# A Minibinder Against the Head Closure Knob

The starting design is a helical minibinder of 75 residues that rests its first and third helices against its target, the head closure knob.

Target sequence: MDMVRMAIEAMYEDTCTIVEHRKTKEKGVVTYTDTVVLENQPCRLSFETITQAEKTDAASPVAQAVKLFVAPEVEIKSGSKIIVTHCGNSTEYTRSGVPGMHPTHQEIMLDLFKEWA

Starting binder sequence: NDAEEQLYLDIVELLKEIEKDGFTDDELEGRRERLHRALEDLGFDDPDEIVDDIFTFADALMQDARNRRARREAR

The two are predicted to dock like this:
Amino acid sequence: MDMVRMAIEAMYEDTCTIVEHRKTKEKGVVTYTDTVVLENQPCRLSFETITQAEKTDAASPVAQAVKLFVAPEVEIKSGSKIIVTHCGNSTEYTRSGVPGMHPTHQEIMLDLFKEWA
Amino acid sequence: NDAEEQLYLDIVELLKEIEKDGFTDDELEGRRERLHRALEDLGFDDPDEIVDDIFTFADALMQDARNRRARREAR
Repeated sequence: MDMVRMAIEAMYEDTCTIVEHRKTKEKGVVTYTDTVVLENQPCRLSFETITQAEKTDAASPVAQAVKLFVAPEVEIKSGSKIIVTHCGNSTEYTRSGVPGMHPTHQEIMLDLFKEWA
Repeated sequence: NDAEEQLYLDIVELLKEIEKDGFTDDELEGRRERLHRALEDLGFDDPDEIVDDIFTFADALMQDARNRRARREAR
């Protein structure tokens, strides 16, 4: 088991940083702060190209499903910002749906981060 | 131990080969069967589950390889 997980993790060429938007209340005043809960976590960003099944005449839109592969014990809460550094570029994502958990890894579908919920 | 270390190296090599050029369906099935037998020979309790985990991840590597090829050909 450990060697299988190590083999998969040998393919993790990216890193991610997880940020949570946390509510605090001090003396009756509500304040939101951005808290880094995990830094420089090894991961792999994967892009699945989704093309239209039927032909179209104009410029064909190319949609991509974005997946994040990361160690199974890493907890990424709904609403978190996921900053992935891939090939020297950093992009902000959020979690889409529920993670697919496996014994050796987890799969997380990603959407582009737009704003805190 | 030596047998577990060799299994690790075989899995890493498999994943790197898939990442580089991708595999045909026949190649994938053959390597899946070979891996399953190696796990059985080493006495793993759940070789089917372990193979499934590895190849769930390998599917992403296959897609990445296909995307790189498609981008090169579109240029």

Binder helix 1 lays Leu7, Tyr8, Ile11, Val12 and Leu15 along a nonpolar target helix running from Met3 to Met11. From helix 3, Ile50 and Ile54 cover target Val4, while Phe57 settles among target Ile8, Met11, Tyr12, Arg44 and Phe69. Polar side chains meet the neighbouring strands and loop. All structures and outcomes here are computed predictions, plausible but unverified by measurement.

Each variant adds mutations to the template, the best design so far. Residues belong to the binder unless assigned to the target.

## The nonpolar centre and its rim

In the presence of glutamate 17 to lysine, glutamate 19 to aspartate and threonine 56 to serine, predicted binding appears enhanced. Residue 56 trades packing against target His102 for a hydrogen bond to target His105. Asp19 preserves the salt bridge to target Arg44, and residue 17 stays outside the interface. The new bond may help, though no mutation is isolated. All three enter the template.

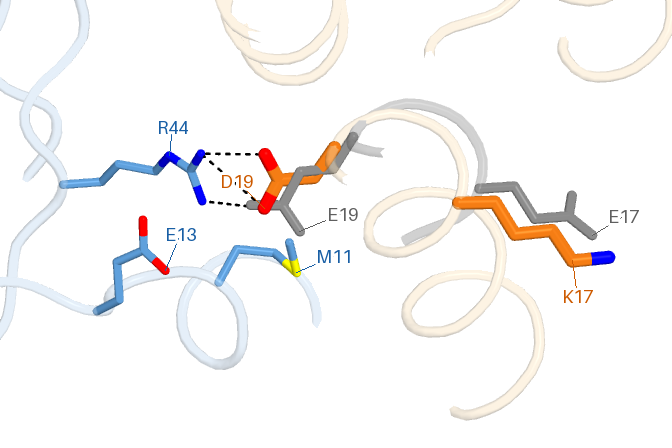
Glutamate 19 to aspartate and glutamate 17 to lysine, with old side chains gray, new ones orange, and target Met11, Glu13 and Arg44 blue. Only one of the repeated predictions is pictured each time, with dashes for its possible hydrogen bonds; the text counts only contacts that most of the models share.

Leucine 14 to isoleucine, aspartate 45 to glutamate and alanine 60 to glycine register a drop in computed affinity. Only position 60 touches the target, and without its methyl group it merely grazes target Phe69. Glycine may also loosen the helix. The template stands.

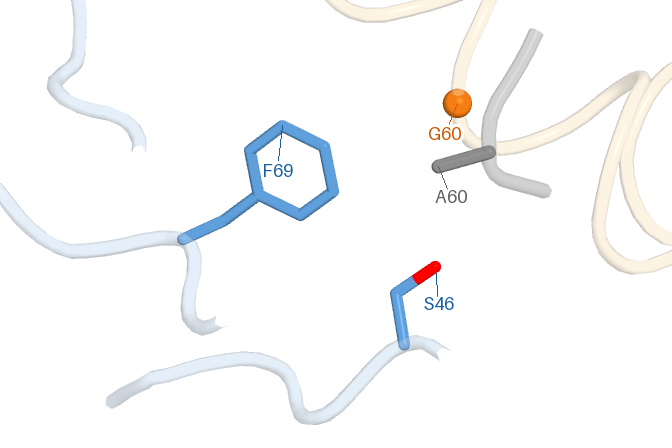
Alanine 60 to glycine, beside target Ser46 and Phe69.

With leucine 15 to proline, aspartate 19 to asparagine and isoleucine 50 to leucine, modelled binding is probably looser than the template's. Residue 15 loses target Ile8, residue 19 loses its salt bridge, and residue 50 leaves target Met1, its partner in the template. Proline, lacking a backbone amide hydrogen, may additionally distort helix 1.

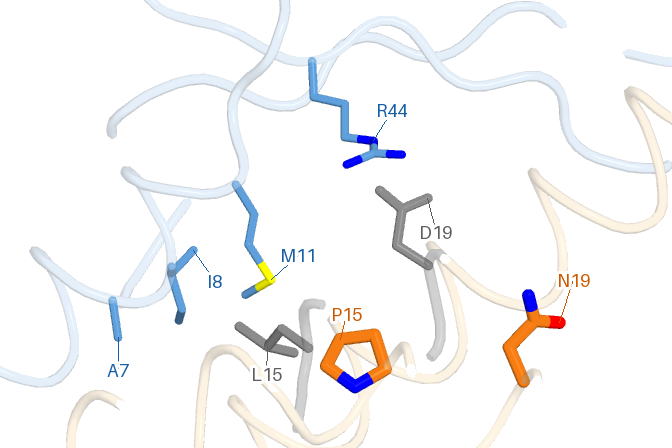
Leucine 15 to proline and aspartate 19 to asparagine, with target Ala7, Ile8, Met11 and Arg44.

In the variant with glutamate 4 to arginine and isoleucine 54 to glutamine, predicted recognition is far poorer. Arg4 scarcely reaches target Met3, which the glutamate lies against. Gln54 still meets target Val4, but Asp53 loses its hydrogen bonds to target Thr104. Burying a polar amide against valine is a plausible cost.

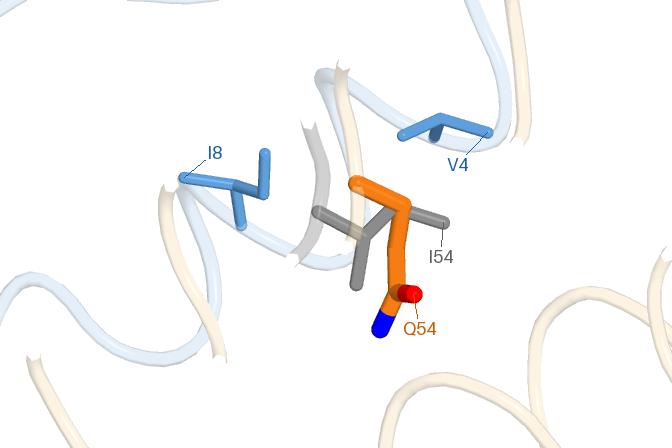
Isoleucine 54 to glutamine, facing target Val4 and Ile8.

## The target's strands and first helix

Under aspartate 64 to glutamate, expected affinity holds steady. In the template, this helix 3 residue hydrogen-bonds to target Ser46 and the backbone of target Phe47. The longer glutamate keeps only the serine bond, suggesting some latitude in where the carboxylate sits. The template retains aspartate.

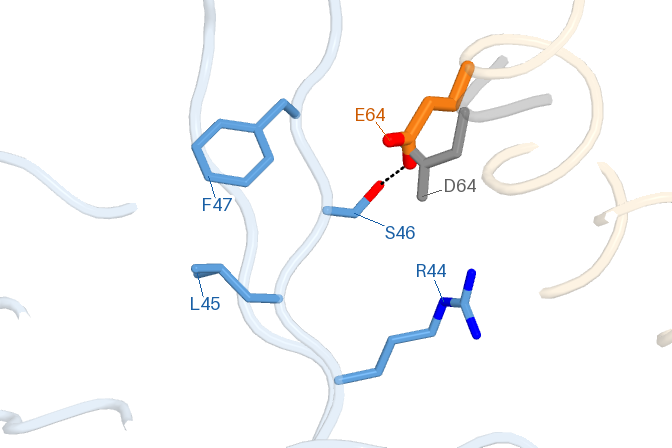
Aspartate 64 to glutamate, along target Arg44, Leu45, Ser46 and Phe47.

Mutating glutamate 4 to serine and valine 12 to threonine makes predicted binding essentially no different. These helix 1 residues still rest on target Met3 and Ala7 respectively, and threonine's resemblance to valine in shape may explain its acceptance. Neither is carried forward.

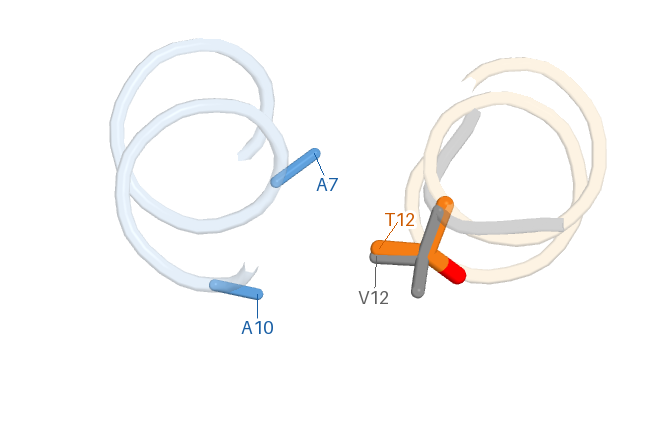
Valine 12 to threonine, near target Ala7 and Ala10.

With leucine 42 to phenylalanine present, modelled binding appears enhanced. Leucine, on helix 2, has no lasting contact with the target, whereas the larger ring reaches target Met3. Ile50 also gains contact with target Val4. Aromatic rings pair well with methionine, so Phe42 probably extends the nonpolar enclosure around it. The mutation joins the template.

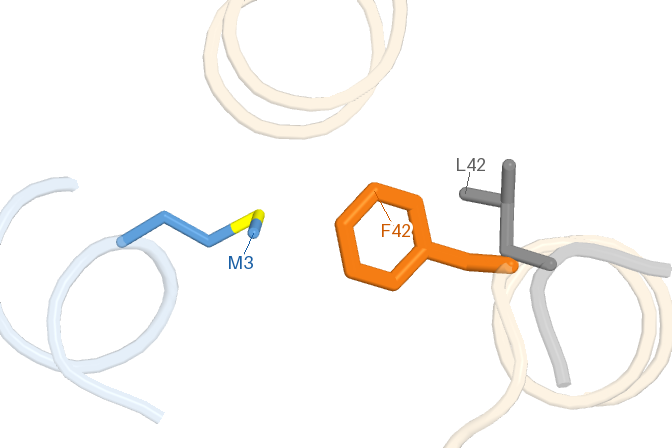
Leucine 42 to phenylalanine, beside target Met3.

## Helix 3 and the polar edges

For aspartate 53 to glutamate with alanine 60 to isoleucine, computed affinity is down. Asp53 in this template touches only target Pro103, while Glu53 adds target Met1 and Val4 and hydrogen bonds to target Thr104. Ile60 stays on target Phe69. However, Phe42 loses target Met3 and Leu15 loses target Ile8, so the bulkier pair may gain local contacts by displacing better ones.

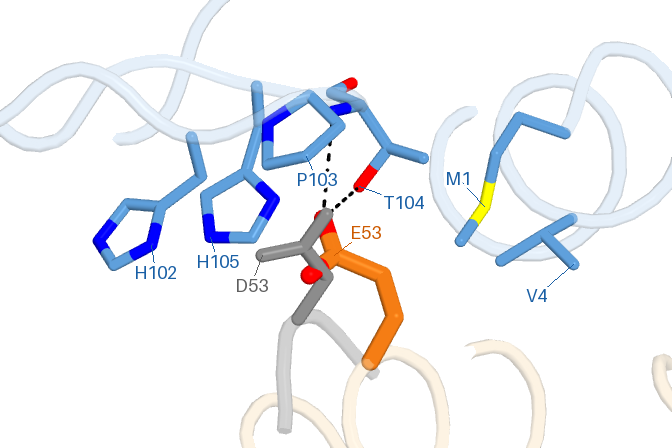
Aspartate 53 to glutamate, among target Met1, Val4 and His102 through His105.

Glutamate 4 to valine, aspartate 19 to glutamate and leucine 61 to histidine give a complex predicted to be looser than the template's. Val4 keeps target Met3, and Glu19 keeps the salt bridge. Residue 61 leaves target Arg44 to hydrogen-bond with target Ser46, while Asp64 loses its own bond to that serine. Histidine may simply compete with an established partner.

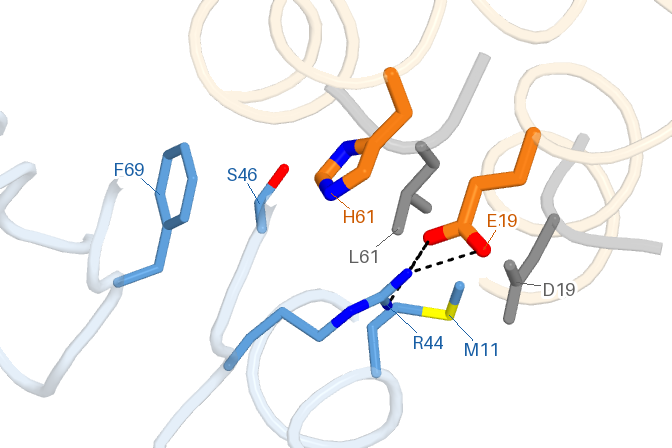
Aspartate 19 to glutamate and leucine 61 to histidine, with target Met11, Arg44, Ser46 and Phe69.

In the variant combining aspartate 19 to asparagine, glutamine 63 to tyrosine and aspartate 64 to asparagine, modelled recognition is poorer. Tyr63 adds hydrogen bonds to target Thr49, but the salt bridge to target Arg44 becomes an ordinary hydrogen bond, and Asn64 only brushes target Ser46 and Phe47. Removing two negative charges near the arginine probably outweighs the gain.

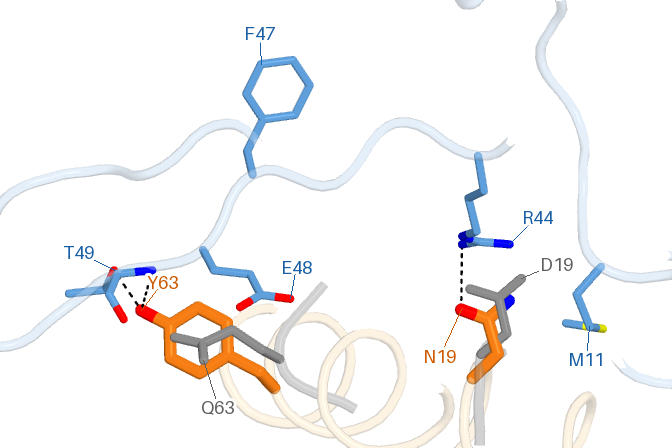
Glutamine 63 to tyrosine and aspartate 19 to asparagine, with target Met11, Arg44 and Phe47 through Thr49.

## Packing at and behind the interface

Under leucine 15 to valine, aspartate 19 to glutamate and phenylalanine 44 to methionine, expected affinity goes down. Met44, in a loop, makes fuller contact with target Met1. Yet Val15 falls short of target Ile8, Glu19 leaves target Met11, and Ser56 loses its hydrogen bond. Both replacements of Leu15 forfeit the same contact, suggesting that its reach matters.

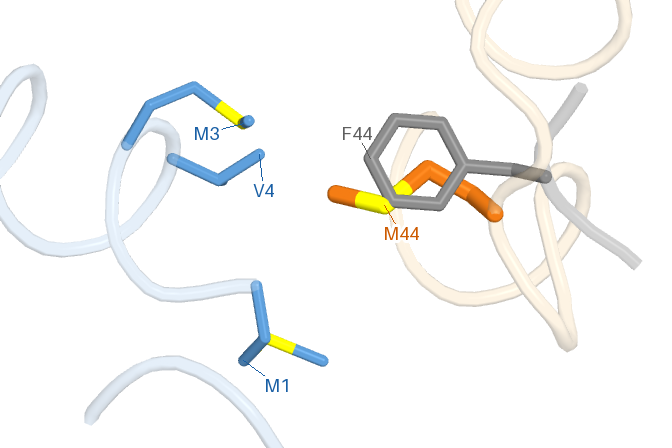
Phenylalanine 44 to methionine, near target Met1, Met3 and Val4.

Leucine 35 to alanine makes predicted binding weaker. Neither side chain holds a contact with the target, yet Phe42 comes off target Met3 and Ile50 off target Val4. This helix 2 leucine presumably braces the interface from within the binder.

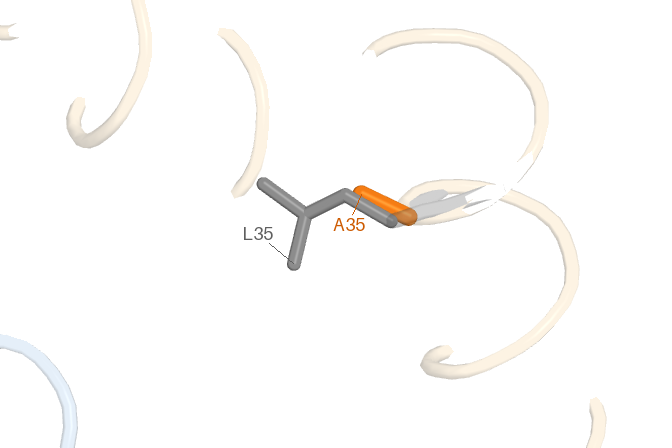
Leucine 35 to alanine, with no target residue near enough to show.

In the presence of isoleucine 54 to lysine, computed binding appears greatly diminished. The variant cannot be placed reliably on the target, so its contacts are unknown. A likely cause is the cost of stripping water from a charged side chain where isoleucine covers target Val4.

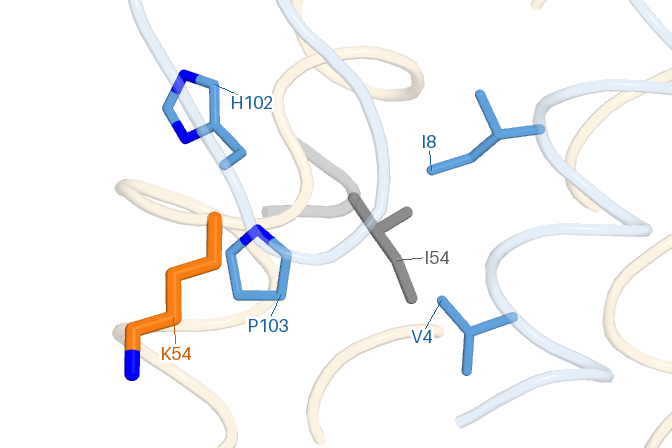
Isoleucine 54 to lysine, overlaid on the template's pose, with target Val4, Ile8, His102 and Pro103.

Aspartate 19 to glutamate with isoleucine 54 to methionine registers a steep fall in predicted affinity. Both positions keep their partners, so the contacts do not explain it. Because Glu19 accompanies milder losses elsewhere, suspicion falls on position 54, which may need isoleucine's branched shape as well as its nonpolar character.

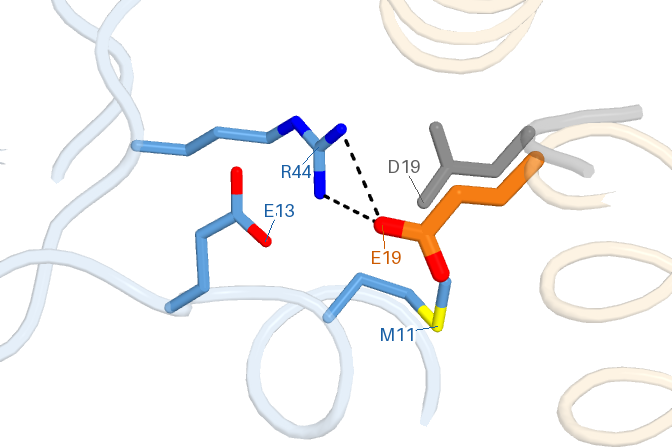
Aspartate 19 to glutamate, beside target Met11, Glu13 and Arg44.

## The flanks of the interface

With tyrosine 8 to histidine, leucine 61 to proline and aspartate 64 to asparagine, modelled binding is probably far looser than the template's. His8 keeps tyrosine's partners and adds a hydrogen bond to the backbone of target Met3. Along helix 3, however, Pro61 nearly leaves target Arg44, Asn64 disengages, and Ser56, Gln63 and Asn67 each lose a contact. Such scattered losses fit a helix disturbed by proline.

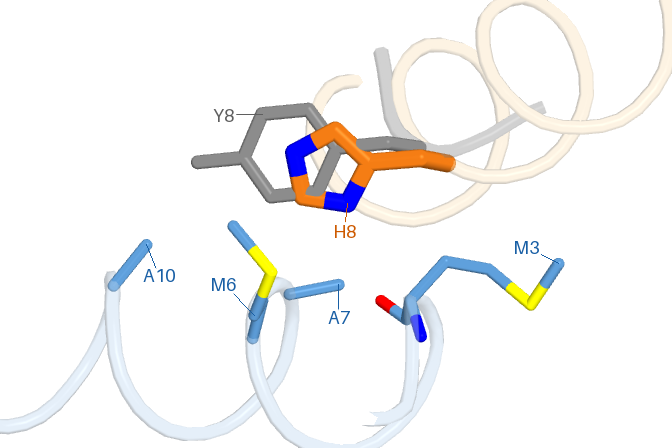
Tyrosine 8 to histidine, against target Met3, Met6, Ala7 and Ala10.

In the variant with aspartate 19 to glutamate, arginine 37 to glutamate and serine 56 to threonine, predicted recognition is poorer. Residue 19 keeps its contacts, while Thr56 lies against target His102 and His105 without serine's hydrogen bond. This supports a role for that bond, although the charge reversal at 37, outside the interface, could also contribute.

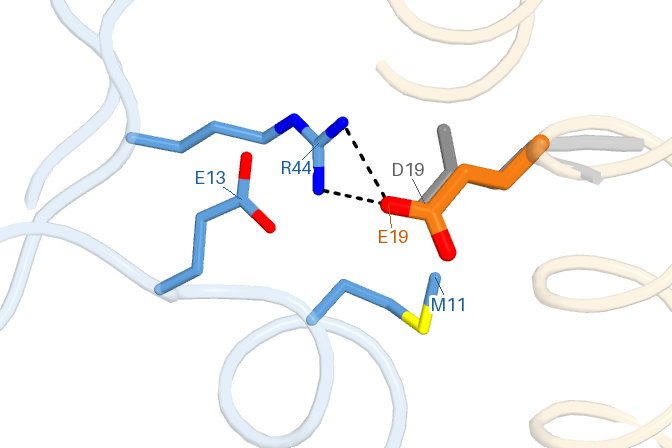
Aspartate 19 to glutamate, with target Met11, Glu13 and Arg44 alongside.

Under tyrosine 8 to valine and aspartate 64 to histidine, expected affinity goes down sharply. The smaller Val8 no longer reaches target Met6. His64 keeps the backbone bond to target Phe47 but gives up target Ser46, and Asn67 loses its own backbone bond. Weakening two separate patches may account for the severity.

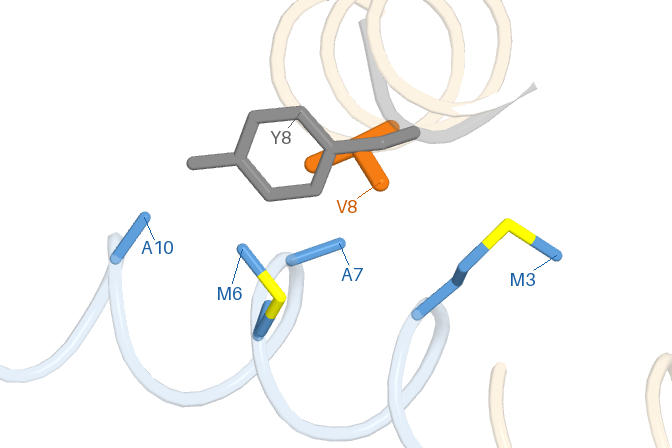
Tyrosine 8 to valine, facing target Met3, Met6, Ala7 and Ala10.

Mutating isoleucine 50 to valine and methionine 62 to histidine makes predicted binding stronger. Val50 keeps target Val4 and releases target Met1, while residue 62, also on helix 3, has no persistent target contact in either form. The contacts offer no clear explanation. Both mutations enter the template.

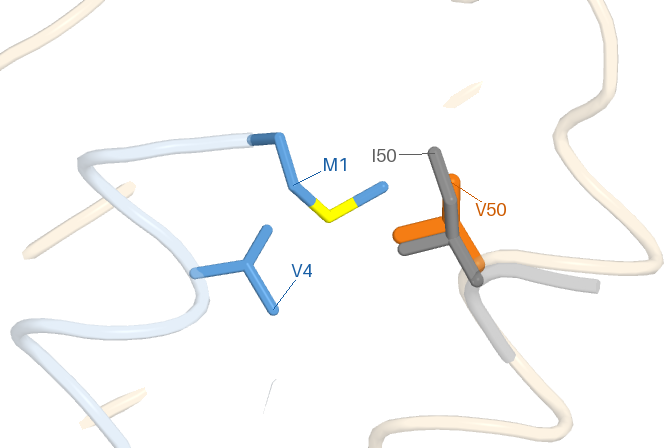
Isoleucine 50 to valine, beside target Met1 and Val4.

## The interface as a whole

This last template is the best design overall and is predicted to bind far better than the start. It carries Lys17, Asp19, Phe42, Val50, Ser56 and His62.

Final binder sequence: NDAEEQLYLDIVELLKKIDKDGFTDDELEGRRERLHRALEDFGFDDPDEVVDDIFSFADALHQDARNRRARREAR

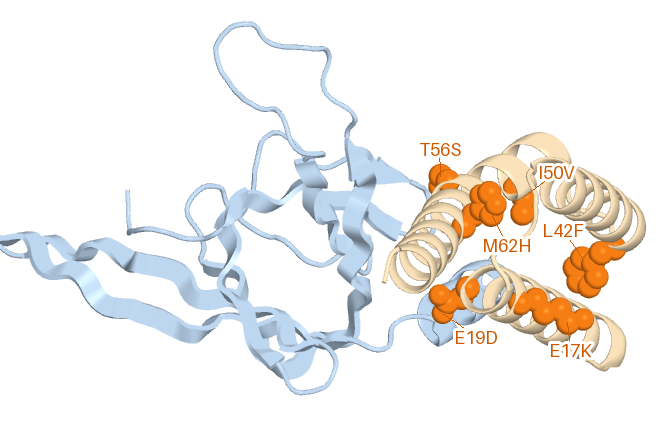
The final complex, with the target pale blue, the binder pale orange and side chains that differ from the start as orange spheres.

The predictions favor a closely fitted nonpolar surface around the target's first helix: aromatic Tyr8 and Phe42 at target Met3, branched Val50 and Ile54 at target Val4, and Leu15 across target Ile8 and Met11, with Leu35 supporting from behind. Phe57 is central, though never varied. Ala60 seems suitably sized for target Phe69, and positions 4 and 12 tolerate small polar residues.

Around the rim, they favor a carboxylate at 19 for target Arg44, serine at 56 for target His105, and either acidic residue at 64 for target Ser46, although these preferences rest mostly on combined mutations. They argue against helical prolines, neutralizing those acids, adding hydrogen bonds at the expense of established contacts and, above all, replacing Ile54 with a polar, charged or unbranched side chain.